The target is an SMI1/KNR4 family protein from Mucilaginibacter, and the binder is a 65-residue minibinder.

Target sequence: MADWIEPIISKWSLEGIMLNPPATIDEIERIEAVLNFKFPLSFKQFYQKIDGFDEWDMLANSNISIWPLDRILDEYSKWEKPDFIGICDMLINCYAIGFHRHKTGFYKLKDTLPDAERIDATFEELIMLIENDDRLIY
Starting binder, the first template: MDEEEEKIEEVALRFLEALENGTMDDEVKELFEEYKPELRELFRKAYEEGLDFEEKREYLRRRNQ

Here is the predicted structure of the unmutated complex.
Amino acid sequence: MADWIEPIISKWSLEGIMLNPPATIDEIERIEAVLNFKFPLSFKQFYQKIDGFDEWDMLANSNISIWPLDRILDEYSKWEKPDFIGICDMLINCYAIGFHRHKTGFYKLKDTLPDAERIDATFEELIMLIENDDRLIY
Amino acid sequence: MDEEEEKIEEVALRFLEALENGTMDDEVKELFEEYKPELRELFRKAYEEGLDFEEKREYLRRRNQ
């Protein structure tokens, strides 16, 4: 289990973010099967600690809301962008950040996927960028 | 009533354009923080209507001409 997760979720809890209970590995694998996509290990370790934020909660600094697994599926079904798997949004879907099915890194979906800017980061690094309100998430 | 709504939409448009153009700075963030509750409600309504990022900008542009 990676040490970076507990300090961050403890900080978010102290800041009053409503964190969902942990997902199980079976729930994660069900989502992977539905999406036909394998999440990285760090993503799975994170979601086994918390299943994202409760509805519409967001970080005060970055205004990012990290989605529970069920919302990841709902948004994927809704958007008709089969190569984009969103996992969080800024300011109630001003844009979303997520995986590209065929490329590494994360993508900021502000309009169309071909125009989406890439964030050269692992999942752990993305969470750190979000926590630090780094210019790369804008 | 219309004046307050117009101001909220003007701030929303400015924030969205700063995100698109990569011009987000402290001035825009501070302006957003001043109107944050109203902007969150505006963006929640837009989400409920299914508007994406570009659709929100186009909607706001038409209303503010």

Every structure described here, and every verdict on binding, was computed by a prediction model; nothing was measured at the bench.

### Candidate 1: L19->Y, F43->Y, F53->Y, E54->A

These four changes touched all three binder helices. In helix 1, L19 packed on the target's Y95, and its backbone hydrogen-bonded to K110. In helix 2, F43 packed on the target's L91 and C94. In helix 3, F53 packed on C94 and K110, while E54 sat near D111, a residue of the same charge.

The candidate was a poorer predicted binder, so the template stayed as it was. The model gave no reliable placement, leaving the new contacts unknown. Tyrosine is more polar than leucine or phenylalanine, which may suit the packing around L91 and C94 poorly.

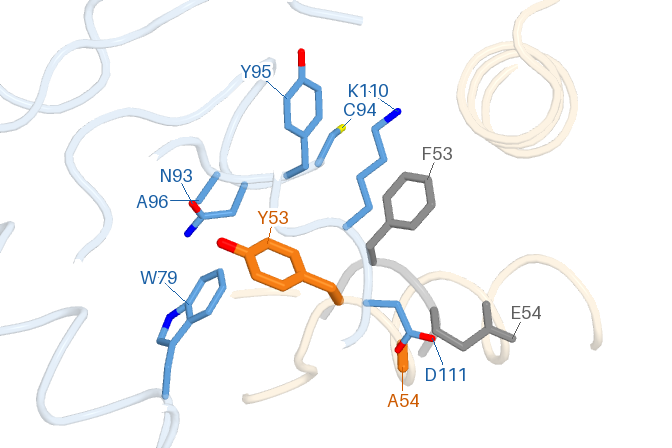
Binder changes F53->Y and E54->A, with the old side chains in gray, the new ones in orange and target residues including C94, K110 and D111 in blue, the variant laid onto the template's pose. These views use one predicted model apiece and draw its polar contacts as dashes; a bond that most other predictions lack is treated as absent in the text.

### Candidate 2: K29->H, R40->W, Y47->V

All three positions lie in helix 2. K29 formed a salt bridge with the target's D133, and also hydrogen-bonded to and packed on Y138. R40 packed on M58. Y47 packed on W56, E75, I92 and N93, with a hydrogen bond to E75.

Together the changes were predicted to be severely damaging, and none was kept. Again the model could not settle on a pose. One likely factor is charge: histidine is mostly neutral at ordinary pH, so it is a weak replacement for a lysine paired with D133.

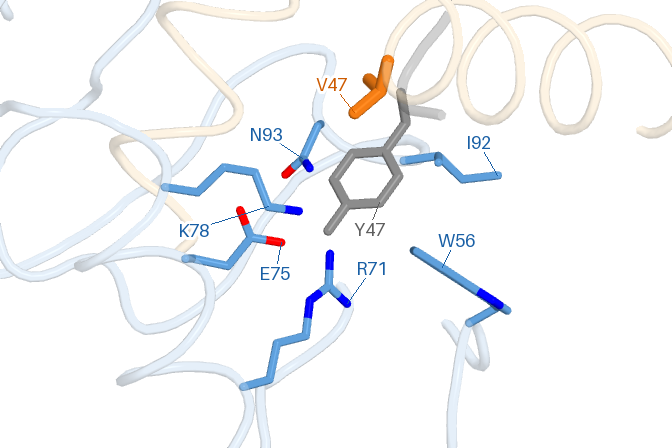
Binder change Y47->V beside the target's W56, E75, I92 and N93, the variant laid onto the template's pose.

### Candidate 3: E6->R, L19->I, K56->R

E6, in helix 1, had no steady contact with the target. L19 packed on the target's Y95 and made its backbone hydrogen bond to K110. K56, in helix 3, hydrogen-bonded to the backbone of N93.

By the model, this candidate was more likely to bind, and all three changes entered the template. R6 still touched nothing steadily. I19 gave up the bond to K110 but packed on both Y95 and Y138. R56 hydrogen-bonded to the backbone of I92 and N93 and packed on C94; E54 no longer sat close to D111. Arginine's larger, multiply hydrogen-bonding end group may help at 56, though the changes were not tested separately.

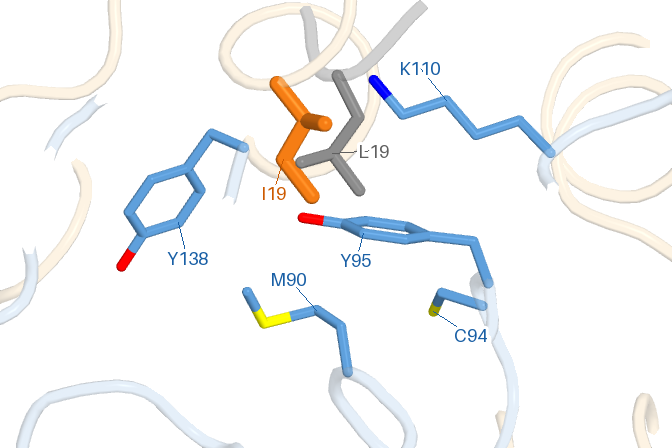
Binder change L19->I near the target's Y95, K110 and Y138.

### Candidate 4: I19->F, R44->M, R56->Y

I19 packed on the target's Y95 and Y138. R44, in helix 2, only grazed I92. R56 held the backbone of I92 and N93 and packed on C94.

The modelled interaction became much weaker, and the template was left alone. No dependable pose emerged to show what the new residues did. Tyrosine has fewer hydrogen-bonding groups than arginine, so the loss of R56 may have contributed; the result cannot be pinned on any one change.

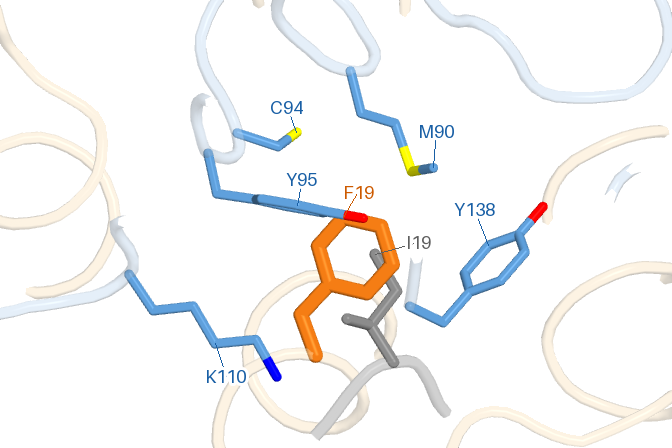
Binder change I19->F near the target's Y95, K110 and Y138.

### Candidate 5: E20->R

This single change reversed a charge in helix 1. E20 had lightly touched the target's K110.

It was predicted to be damaging, and E20 remained in the template. R20 made no steady contact with the target. Glutamate's charge is opposite to that of K110, whereas arginine's is the same, so repulsion is a reasonable explanation.

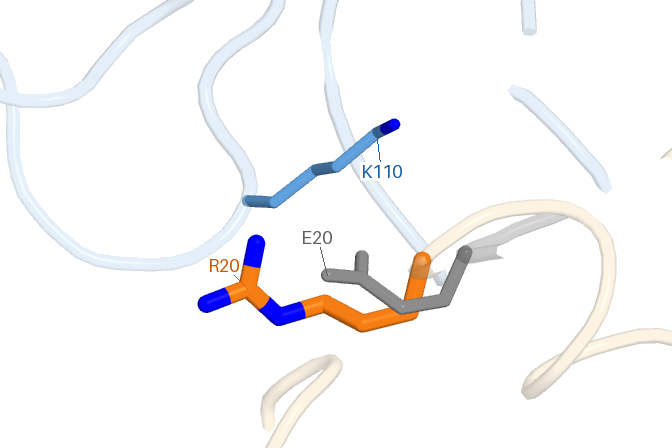
Binder change E20->R beside the target's K110.

### Candidate 6: F32->L, Y47->W, G50->M, R56->F

F32, in helix 2, packed on the target's L91. Y47 packed on W56, I92 and N93 and hydrogen-bonded to E75. G50, in the loop after helix 2, brushed W79. R56 hydrogen-bonded to the backbone of I92 and N93 and packed on C94.

The candidate was a far poorer predicted binder, and the template did not change. L32 made only light contact with N63 and L91. W47 kept its packing but lost the bond to E75, while M50 and F56 had no steady contacts. Elsewhere, F43 gained packing on I92 and I19 lost Y138. Phenylalanine's side chain cannot hydrogen-bond as arginine's does, which may explain part of the drop.

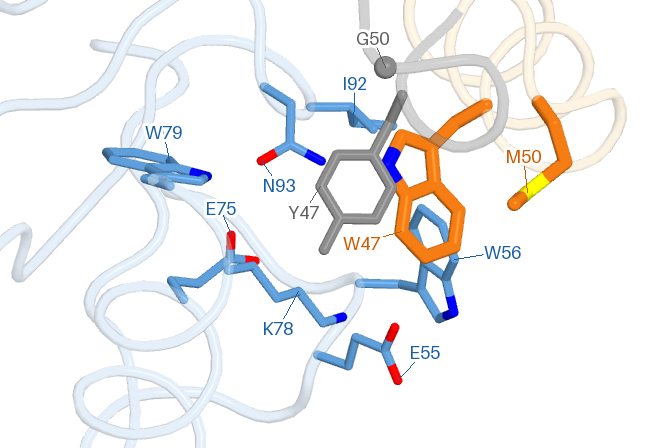
Binder changes Y47->W and G50->M near the target's W56, E75, W79, I92 and N93.

### Candidate 7: Y47->N

Only Y47 changed here. It packed on the target's W56, I92 and N93 and hydrogen-bonded to E75.

The change was predicted to be advantageous, and N47 joined the template. It kept packing on I92 and N93 and gained a hydrogen bond to N93, but gave up W56 and E75. K29 now also hydrogen-bonded to the backbone of D133, and R56 to that of L91. Against this, L16 lost C94, K36 lost its bond to N63, and F53 lost Y95. A compact, polar side chain may suit the spot beside N93, although the contacts alone do not settle the matter.

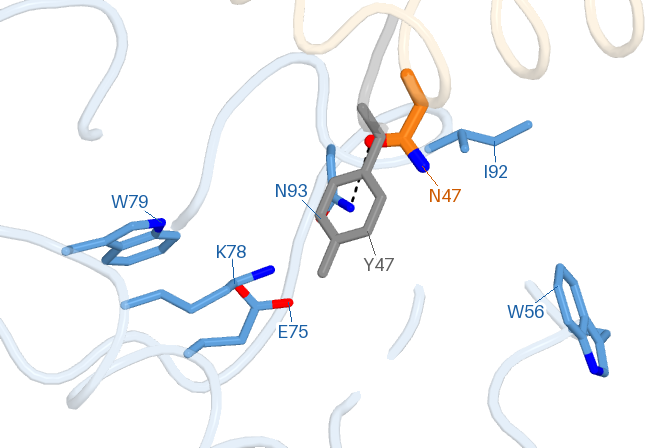
Binder change Y47->N near the target's W56, E75, I92 and N93.

### Candidate 8: K29->G, E33->K, F43->V, F53->L

K29 had a salt bridge with the target's D133, a hydrogen bond to that residue's backbone, and packing on Y138. E33, one turn further along helix 2, grazed A60. F43 packed on L91. F53 packed on C94 and K110 and shared a backbone-to-backbone hydrogen bond with C94.

By the model, this candidate was much less likely to bind, so the template carried on unchanged. Its pose was too uncertain to read. Glycine has no side chain with which to hold D133, a probable part of the cost.

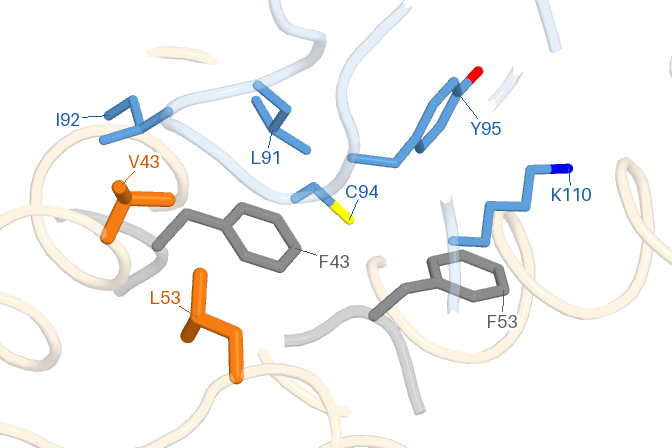
Binder changes F43->V and F53->L near the target's L91, C94 and K110, the variant laid onto the template's pose.

### Candidate 9: K29->M, E33->Q, F43->M, R44->Q

Here K29 again began with its D133 and Y138 contacts, E33 with a light touch on the target's A60, F43 with packing on L91, and R44 with a light touch on I92.

The modelled interaction got weaker, and the template kept its residues. M29 still packed on Y138 but lost both links to D133. Q33 hydrogen-bonded to D133, M43 packed on L91, and Q44 packed on I92. I19 gained contacts with K110 and M24 gained packing on R135, while K36 lost its bond to the backbone of A60. Methionine carries no charge to pair with D133, which could outweigh the gains.

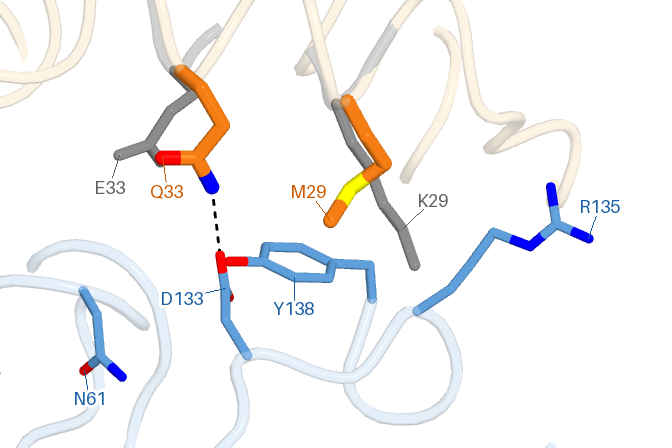
Binder changes K29->M and E33->Q near the target's N61, D133, R135 and Y138, the old binder laid onto the new pose.

### Candidate 10: V11->I, E33->Q, E49->K, L51->H

V11 in helix 1, E49 in helix 2 and L51 in the following loop had no steady contact with the target. E33 grazed A60.

This was a better predicted binder, and all four changes were carried forward. Q33 hydrogen-bonded to the backbone of A60, and K36 regained its bond to N63. H51 lightly touched N93; I11 and K49 stayed clear of the target. Glutamine's neutral, polar side chain may suit the A60 loop, but its share of the gain was not isolated.

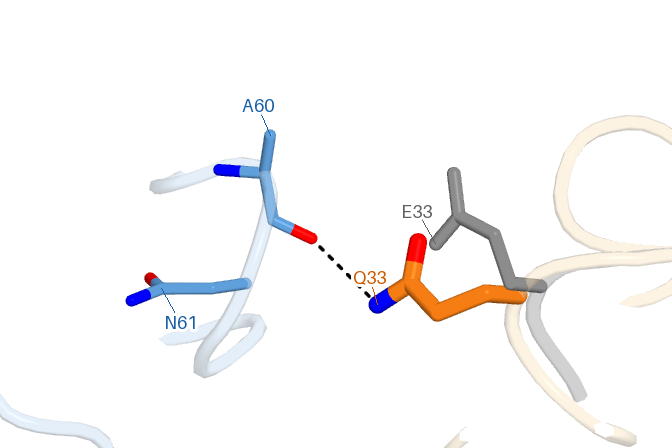
Binder change E33->Q near the target's A60 and N61.

### Candidate 11: I19->T, F32->I, R40->G, E54->G

I19 packed on the target's Y95 and Y138, F32 on L91, and R40 on M58. E54 had no steady contact.

The set was predicted to be highly damaging, and the template passed through intact. With no trustworthy pose, the new contacts cannot be described. Threonine is smaller and more polar than isoleucine, so weaker packing against Y95 and Y138 is one possible cause.

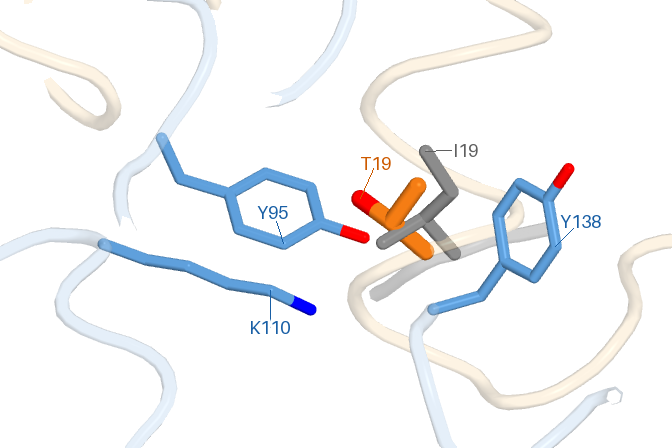
Binder change I19->T near the target's Y95, K110 and Y138.

### Candidate 12: F32->E, N47->R, E54->L

F32 packed on the target's L91. N47 packed on I92 and N93 and hydrogen-bonded to N93. E54 had no steady contact.

The candidate was a much poorer predicted binder, and none of its changes was adopted. The pose shifted. R47 gathered many contacts, including packing on W56 and L91 and a salt bridge with D89, though it also neared the like-charged R71. E32 hydrogen-bonded to N63 but sat close to D133, and L54 touched nothing steadily. Q33, K36 and R40 lost their contacts with A60, N63 and M58 respectively. Repulsion between E32 and D133 may have contributed; more contacts at 47 did not rescue the prediction.

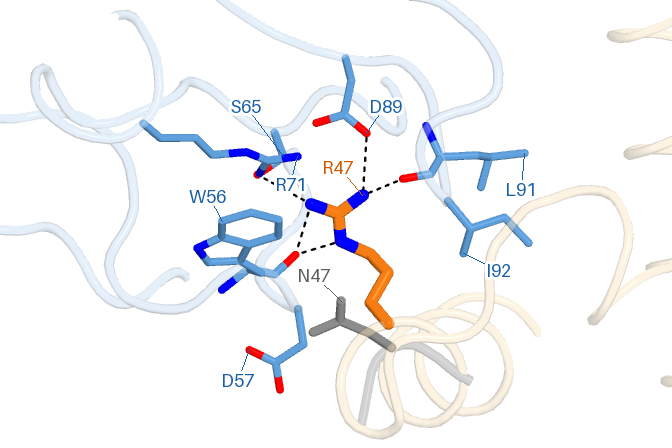
Binder change N47->R near the target's W56, R71, D89, L91 and I92, the old binder laid onto the new pose.

### Candidate 13: L16->R, F32->L, F43->Q, N47->Y

L16, in helix 1, lightly touched the target's L91 and C94. F32 and F43 packed on L91, and N47 held I92 and N93.

By the model, binding was less likely, and the template stood. The pose shifted again. R16 lost steady contact, and L32 made only light touches around L91. Q43 packed on L91, I92 and C94 and hydrogen-bonded to the backbone of I92; Y47 recovered W56 and E75. F53 lost its backbone bond with C94. Leucine is smaller than phenylalanine and lacks its ring, which may explain the lighter contact at 32.

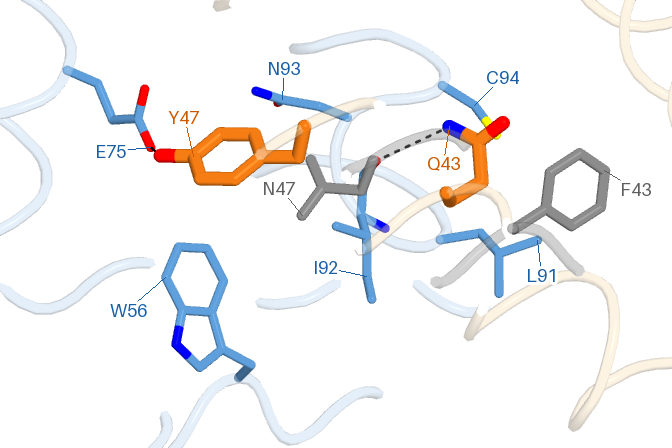
Binder changes N47->Y and F43->Q near the target's W56, E75, L91, I92 and N93.

### Candidate 14: M24->W, F32->Y, K36->L, R56->Y

M24, in the loop between helices 1 and 2, packed on the target's Y138, and F32 packed on L91. K36 hydrogen-bonded to N63 and to the backbone of A60. R56 did the same with the backbone of L91, I92 and N93, and packed on C94.

The modelled interaction became far weaker, and the template was retained. The model offered no clear pose. Leucine's side chain cannot form hydrogen bonds, so losing K36's polar links is a plausible contributor.

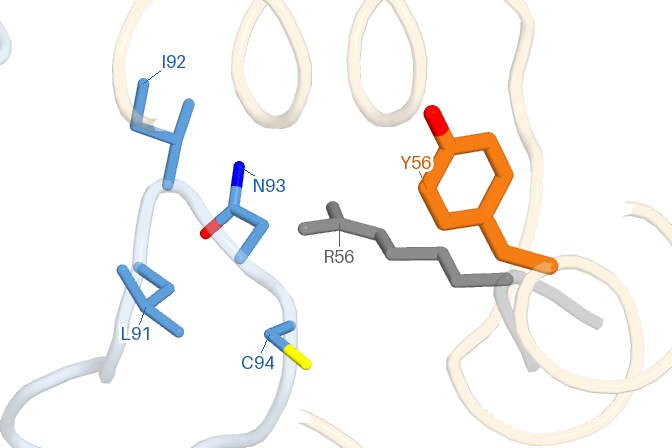
Binder change R56->Y near the target's L91, I92, N93 and C94, the variant laid onto the template's pose.

### Candidate 15: L31->A, R44->K, D52->G, E54->S

L31, in helix 2, and E54, in helix 3, had no steady contact with the target. R44 grazed I92, and D52, in the loop before helix 3, grazed C94 and K110.

The combination was predicted to be advantageous, and all four changes entered the template. S54 hydrogen-bonded to D111. K44 still brushed I92, G52 lightly touched N93 and C94, and A31 remained out of contact. Serine can sit beside acidic D111 without glutamate's like charge, a likely but unisolated benefit.

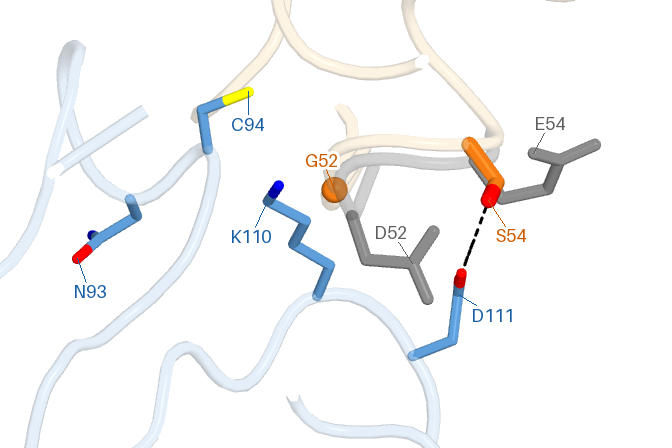
Binder changes D52->G and E54->S near the target's N93, C94, K110 and D111.

### Candidate 16: S54->Y

This lone change replaced S54, which hydrogen-bonded to the target's D111.

It was predicted to be tolerated, with binding about the same, and S54 stayed in the template. Y54 packed on K110 and D111 but lost the hydrogen bond. The exchange of a polar link for broader packing may roughly balance.

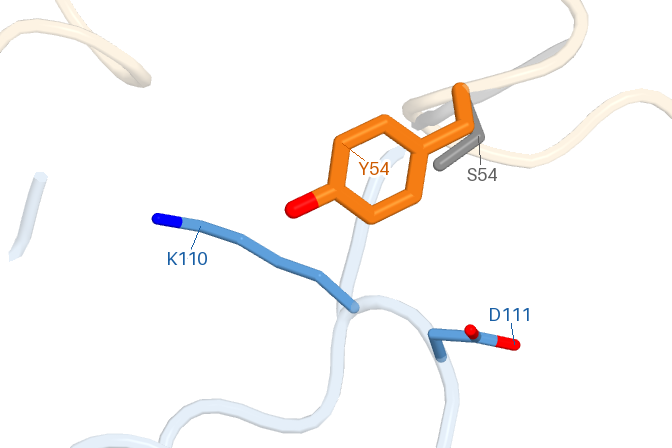
Binder change S54->Y near the target's K110 and D111.

### The best design and what this target wants

The best design overall was candidate 15, a far better predicted binder than the starting design.

Final binder sequence: MDEEERKIEEIALRFLEAIENGTMDDEVKEAFQEYKPELRELFKKANEKGHGFSERREYLRRRNQ

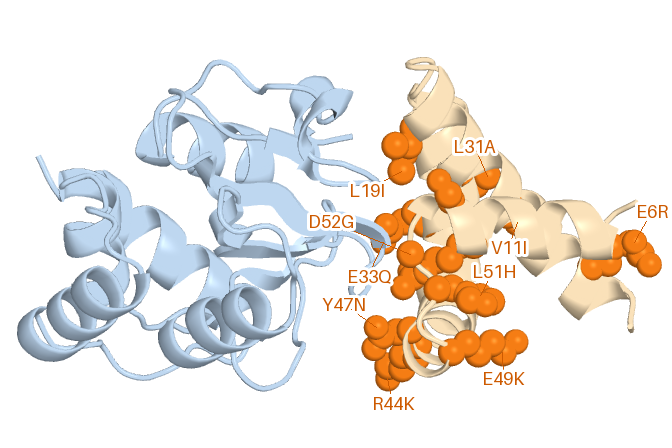
The whole final complex, with the target in pale blue, the binder in pale orange and the side chains that differ from the start as orange spheres.

The predictions favor a nonpolar core ringed by well-placed polar groups. In the core, the binder's F15, F32 and F43 pack on the target's L91, F53 packs on C94 and K110, and I19 and M24 meet Y138. Keep phenylalanine at 32, 43 and 53: every replacement tried there came in a losing candidate, though always alongside other changes. Isoleucine at 19 is favored over the tyrosine, phenylalanine and threonine tried, with the same caution. F15 was never varied.

Around the core, keep a positive charge at 29 for D133, lysine at 36 for N63 and the A60 backbone, and arginine at 56 for the L91 and I92 backbone. Their losing replacements also came in groups. So did those of R40, which packs on M58.

The single-change evidence is firmer. Asparagine beat tyrosine at 47, glutamate beat arginine at 20 near K110, and serine and tyrosine were about equal at 54. Avoid placing positive charge beside K110 or negative charge beside D111 and D133, and do not judge a change by its number of contacts alone.